# Reshaping a nanobody against a DUF3572 protein

The target was a DUF3572 family protein from Rhodospirillales, possibly a single domain of it, and the binder was a nanobody.

Target sequence: MKQEQAETLALQALSFLVEDEDRLDRFLALSGLDQNDLRDRIADPAFLGGVLDHILGHEPDLLDFAAAADIDPTVVLRARATLPGVNPDW

Starting nanobody: EVQLVESGGGVVQPGRSLRLSCAASGFSISSYSMHWVRQAPGKGLEWIGNISSGGRTQYNPSLKSLVTISRDDSTNTLYLQMNSLRAEDTAIYYCARQDPEEGYLDYWGKGTLVTVSS

This is the structural model for those sequences.
Amino acid sequence: MKQEQAETLALQALSFLVEDEDRLDRFLALSGLDQNDLRDRIADPAFLGGVLDHILGHEPDLLDFAAAADIDPTVVLRARATLPGVNPDW
Amino acid sequence: EVQLVESGGGVVQPGRSLRLSCAASGFSISSYSMHWVRQAPGKGLEWIGNISSGGRTQYNPSLKSLVTISRDDSTNTLYLQMNSLRAEDTAIYYCARQDPEEGYLDYWGKGTLVTVSS
Repeated sequence: MKQEQAETLALQALSFLVEDEDRLDRFLALSGLDQNDLRDRIADPAFLGGVLDHILGHEPDLLDFAAAADIDPTVVLRARATLPGVNPDW
Repeated sequence: EVQLVESGGGVVQPGRSLRLSCAASGFSISSYSMHWVRQAPGKGLEWIGNISSGGRTQYNPSLKSLVTISRDDSTNTLYLQMNSLRAEDTAIYYCARQDPEEGYLDYWGKGTLVTVSS
């Protein structure tokens, strides 16, 4: 998976989070961000990797996102692996 | 044979609206997540949004209030409605199909150029 494709998937995941008030609130609280910060960070590949980390760390969100996006959940793991950040590769 | 052909691009004045079309053949667009992506001159690709097989739409949060994606299953055509166009919306606009198992955008159109010029 190329980095541009992984960035696209991470933006889909962010859209999934922002569409549900409870999911968005949990993401903002755990990341320490305010909703206005999202606009400034959506071009940052490291931030986008963090969005996928949040999804991957909560299985109900992962399964719901994958179903909504019409993709296999393992695609999210592969996308995370191509984005920068502190999460270890497996 | 899978093909995607975008149309409807051109020169448009700031503040106006424009609708792009993507004619698909060789597959049913209602069976796949279909995407719009753009590339401004000298910049990388920017994801605009998608419409899933079930008809659910998702949008780049920075563009959400400015764009609408729809499809017409009877003509196998994907649409992108863009409103309140600005100079920074000048780009080549592509439609693409997503492989549900690999997650890649596997088939792309050739693109249609939109130039927003004051």

Every structure and binding outcome here was computed, and none was measured in an experiment. Residues are numbered sequentially along each chain, without an antibody numbering scheme.

The starting nanobody rested its framework against a target helix, with W47 on target T8, L11 and Q12, and P61 on target L14. In CDR1, H35 lay against target Q12. In CDR2, Q58, Y59 and S53 hydrogen-bonded to target Q12, S15 and D70, respectively, while R56 leaned on target A68.

CDR3 used the backbones of P100, E101 and L105 to hydrogen-bond to target D72, R78 and Q5, respectively. Its E102 formed a salt bridge with target R78, and Y104 sat against target Q5.

Each mutant was made from the running best and compared with it. Only improvements were carried forward.

## 1. P100L

With P100L in CDR3, the nanobody was predicted to bind worse. Proline's backbone had bonded to that of target D72, whereas the mutant could not be placed reliably. Proline's ring restricts the backbone, so it may have held the loop in a useful shape.

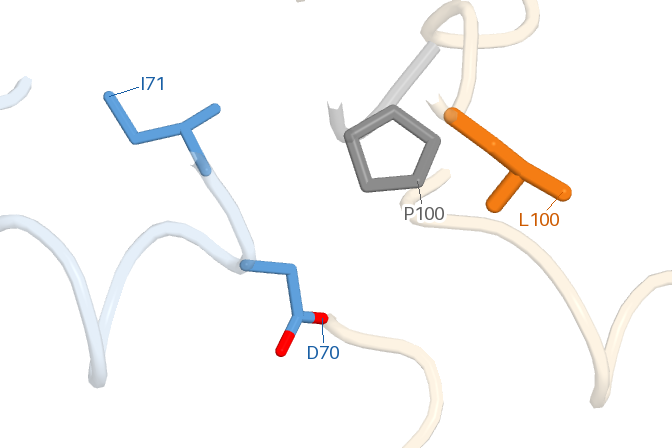
P100L near target D70 and I71, with the old side chain gray, the new one orange and target residues blue. These views use one predicted model apiece and draw its polar contacts as dashes; the text goes by what most predictions agree on, which may be fewer bonds.

## 2. E101K and E102Q

Together, E101K and E102Q left the prediction about the same. Both CDR3 glutamates had engaged target R78, and the substitutions removed their negative charges. A penalty would have been unsurprising, and with no dependable pose for the mutant, contacts could not explain its absence.

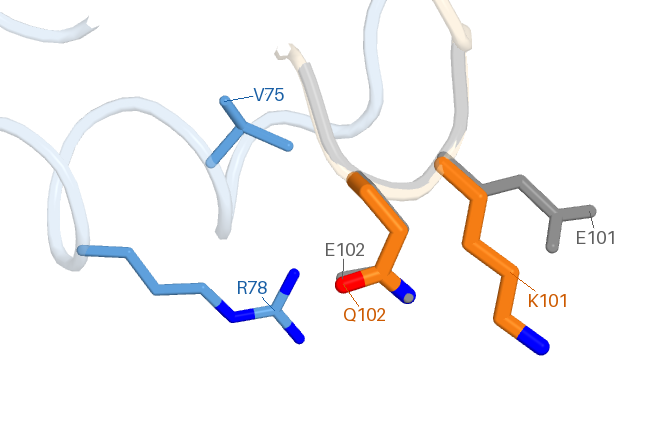
E101K and E102Q beside target V75 and R78.

## 3. Y59S

The CDR2 substitution Y59S made little difference in silico. Tyrosine had hydrogen-bonded to target S15 through its backbone, while serine only grazed that residue. The aromatic ring was apparently dispensable.

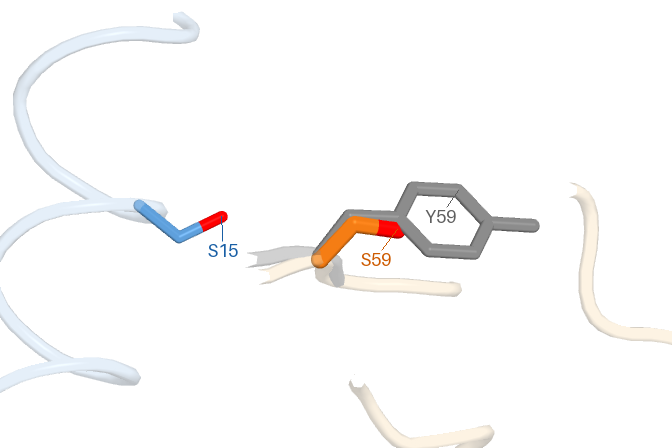
Y59S beside target S15.

## 4. H35Q and L105F

The mutant combining H35Q and L105F outperformed the start in silico and became the running best. In CDR1, glutamine's flexible amide turned a packing contact with target Q12 into a hydrogen bond, while binder Q58 lost its bond to that side chain. In CDR3, phenylalanine settled against target T8, replacing leucine's backbone bond to target Q5. This comparison alone could not divide the credit.

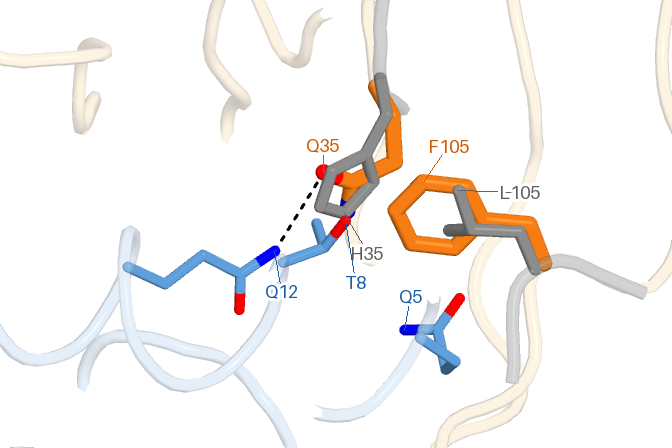
L105F and H35Q with target Q5, T8 and Q12.

## 5. Y104L

The predicted effect of Y104L was neutral. The CDR3 tyrosine by then only brushed target Q5, and leucine fitted against target M1 and Q5. Closer contact near the target's N-terminus brought no evident benefit.

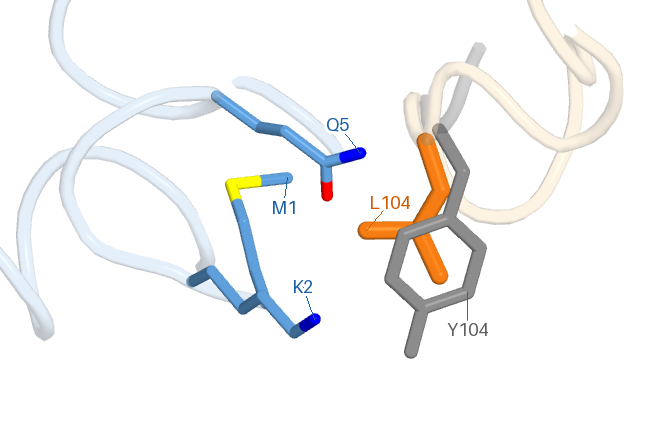
Y104L near target M1, K2 and Q5.

## 6. Y59R and G103A

Pairing Y59R with G103A left the nanobody about as likely to bind, by the model. Arginine kept the backbone bond to target S15, which needs no particular side chain. In CDR3, glycine had skimmed target M1 and V75, and alanine skimmed target I71 and V75. Binder Q98 gained a hydrogen bond to the backbone of target A69, without apparent reward.

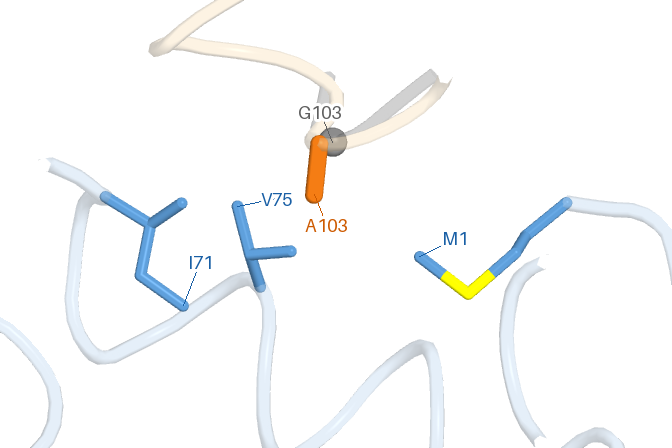
G103A among target M1, I71 and V75.

## 7. Q98H and E102K

The CDR3 pair Q98H and E102K was predicted to bind far worse. Q98 had lightly touched target L9, Q12, A69 and I71, as E102 had target M1, V75 and R78. No trustworthy pose emerged for the mutant. Lysine may have been repelled by target R78, or histidine's ring may have fitted poorly, but neither substitution was tested alone.

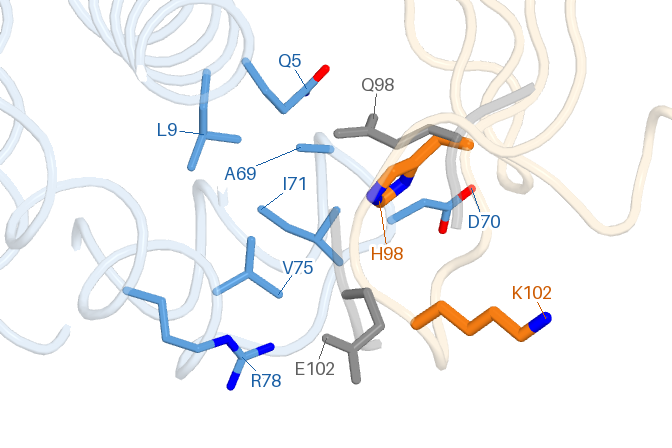
Q98H and E102K, laid onto the earlier design's pose, near target L9, A69, I71, V75 and R78.

## 8. Q58L

Q58L in CDR2 had a large positive predicted effect and joined the running best. Glutamine had hydrogen-bonded to the backbone of target Q12, whereas leucine nestled against target S15 and F16. Covering an aromatic ring with a nonpolar side chain was probably worth more than a polar bond that competed with water.

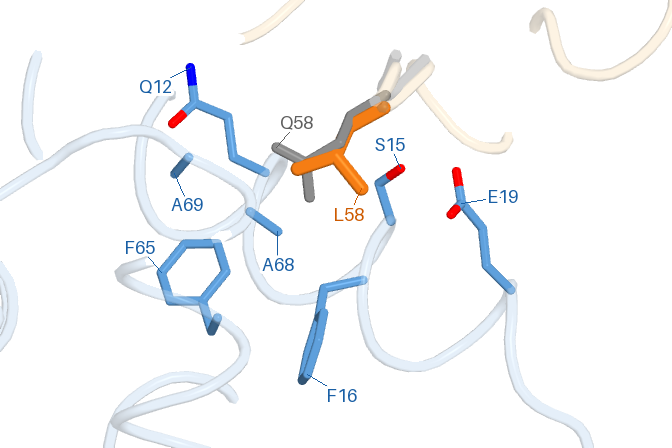
Q58L with nearby target residues including Q12, S15, F16 and A68.

## 9. Q98R

Q98R performed on a par with the running best in silico. Arginine kept glutamine's contact with target I71 and added a hydrogen bond to target Q12, while binder P61 gained contact with target S15. The cost of drawing a charge out of water may have offset these additions.

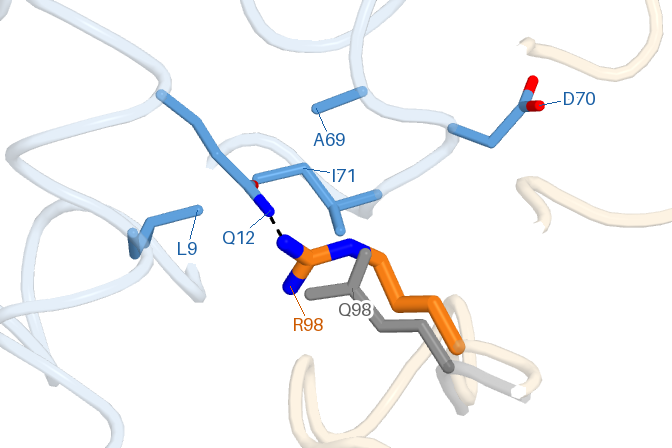
Q98R among target L9, Q12, A69, D70 and I71.

## 10. Q35H

The reversion Q35H made the nanobody less likely to bind, by the model. The hydrogen bond to target Q12 gave way to a faint touch, and binder Q98 lost its contact with target I71. This isolated position 35 and suggested that glutamine had contributed to the gain in mutant 4, perhaps by reaching where a rigid ring could not.

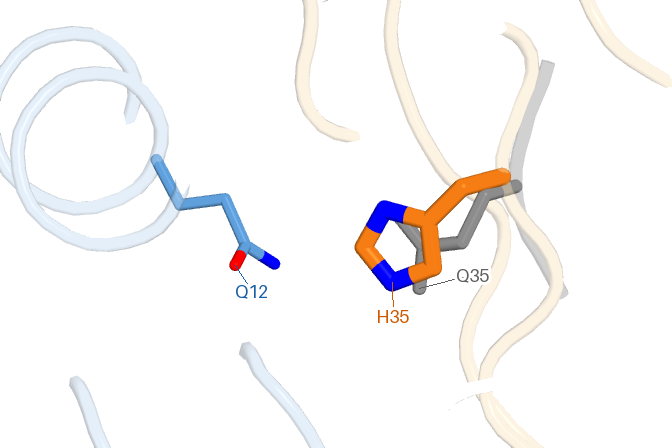
Q35H beside target Q12.

## 11. S52R

In silico, S52R underperformed by a wide margin. The small CDR2 serine had sat at the edge of target A68 and D70. Arginine pressed against target A68 and bonded to its backbone, but binder R56 lost its contacts with target F16 and A68. R56 also moved away from the like charge of target R23, yet displacing it seemingly cost more than was gained.

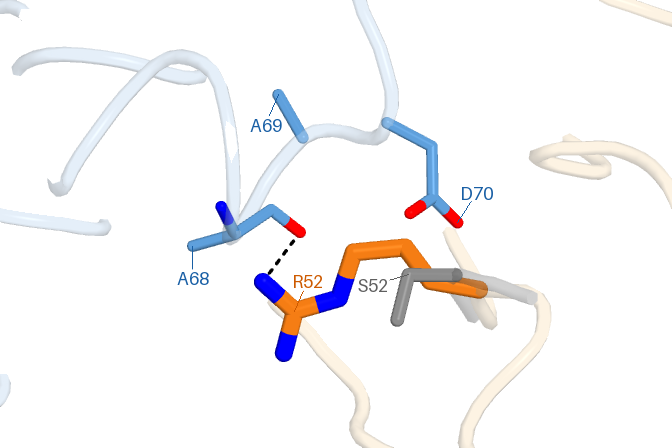
S52R near target A68, A69 and D70.

## 12. Y104M

Predicted binding held steady with Y104M. Tyrosine had lain against target M1 and Q5 in this background, and methionine retained only the latter. As with leucine earlier, the result suggested that the position did not need a ring.

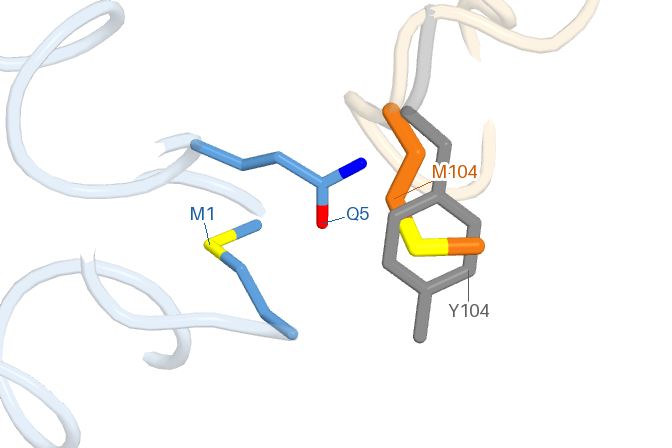
Y104M beside target M1 and Q5.

## 13. G54N

G54N in CDR2 had no clear predicted effect. Glycine had scarcely reached target D70, and asparagine found no lasting partner, consistent with a peripheral position. Binder P61 picked up a contact with target I42.

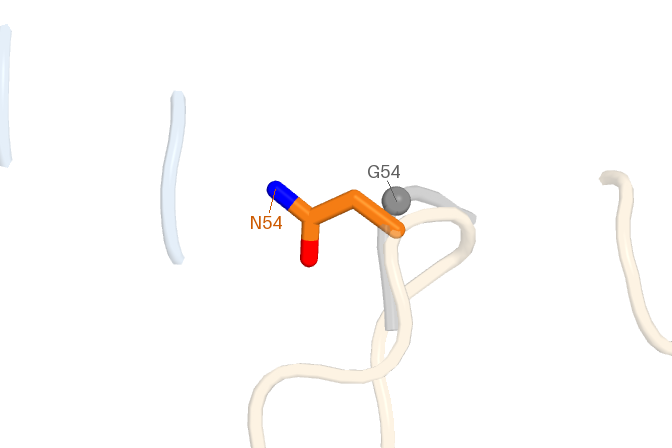
G54N, with no target residue close enough to be drawn.

## 14. F105S

The F105S mutant was predicted to bind better and became the running best. Phenylalanine's contact with target T8 disappeared, and serine made no stable contact of its own. Elsewhere, binder N50 and Q98 replaced Q35 as hydrogen-bond partners of target Q12, and binder P61 met target I42. Removing bulk may have let the surrounding interface settle more favorably.

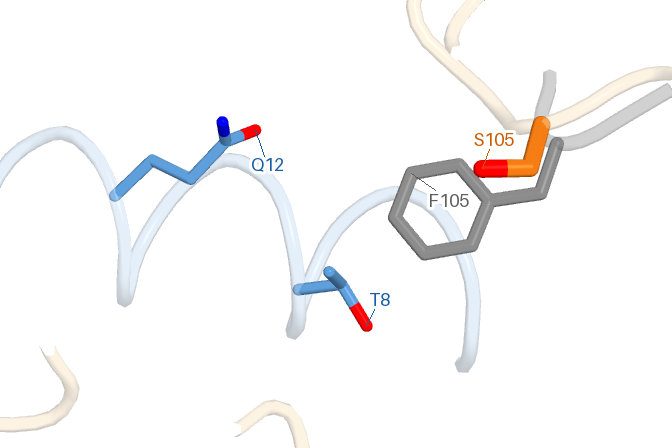
F105S near target T8 and Q12.

## 15. P100L

On this background, P100L had a strongly negative predicted effect. Leucine preserved the backbone bond to target D72 and added contact with target I71. However, binder N50, P61 and Y104 lost their contacts with target Q12, I42 and M1, respectively. Both tests of this substitution fitted the idea that proline's rigidity helped position the nanobody.

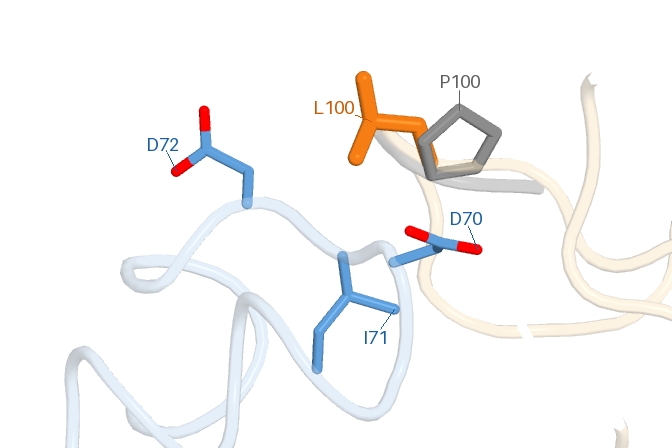
P100L beside target D70, I71 and D72.

## 16. E102D

E102D left the nanobody far less likely to bind, by the model. Aspartate kept the charge, but the salt bridge to target R78 gave way to glancing contacts with target M1, V75 and R78. Binder N50, P61 and Q98 also lost contacts with target Q12, I42 and I71, respectively. Shorter reach may have mattered, although the neutral result of mutant 2 cautioned against treating the salt bridge as essential in every background.

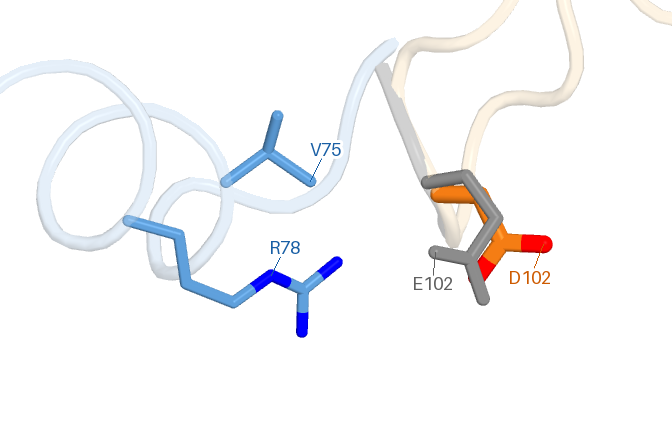
E102D near target V75 and R78.

## The final design

The overall best came from mutant 14 and differed from the start by H35Q, Q58L and L105S. It was predicted to bind far better than the start, with moderate confidence in its modelled interface.

Final nanobody: EVQLVESGGGVVQPGRSLRLSCAASGFSISSYSMQWVRQAPGKGLEWIGNISSGGRTLYNPSLKSLVTISRDDSTNTLYLQMNSLRAEDTAIYYCARQDPEEGYSDYWGKGTLVTVSS

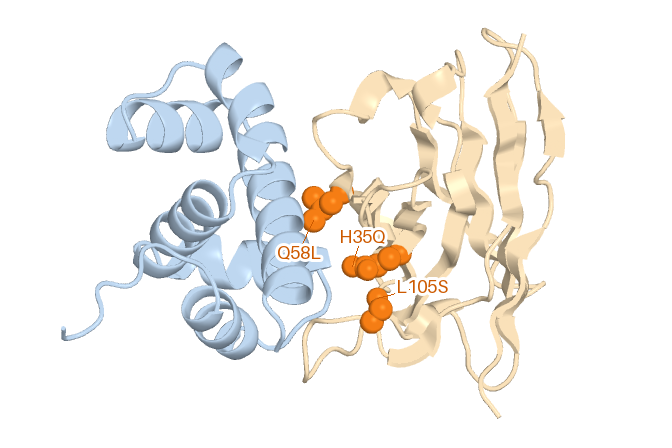
The whole final complex, with the target pale blue, the binder pale orange and side chains that differ from the start as orange spheres.

## What this target wants from a binder

The predictions favored nonpolar packing beside target F16, supplied by binder L58, and amide side chains around target Q12. Binder N50 and Q98 provided the final hydrogen bonds there. Glutamine was preferred to histidine at binder position 35, though this was tested only with F105 present, and small serine was preferred to phenylalanine at 105.

Binder W47 and P61 lay along the target helix, and S53 bonded to target D70, but none was varied. In CDR3, the model favored proline at 100, against target D72, and glutamate at 102, within reach of target R78. Binder positions 54, 59 and 104 tolerated the substitutions tried.

The changes to avoid in the binder, by these predictions, were leucine at 100, aspartate at 102, the Q98H and E102K pair, and a bulky arginine at 52. A new local contact tended not to pay when established contacts elsewhere were lost with it.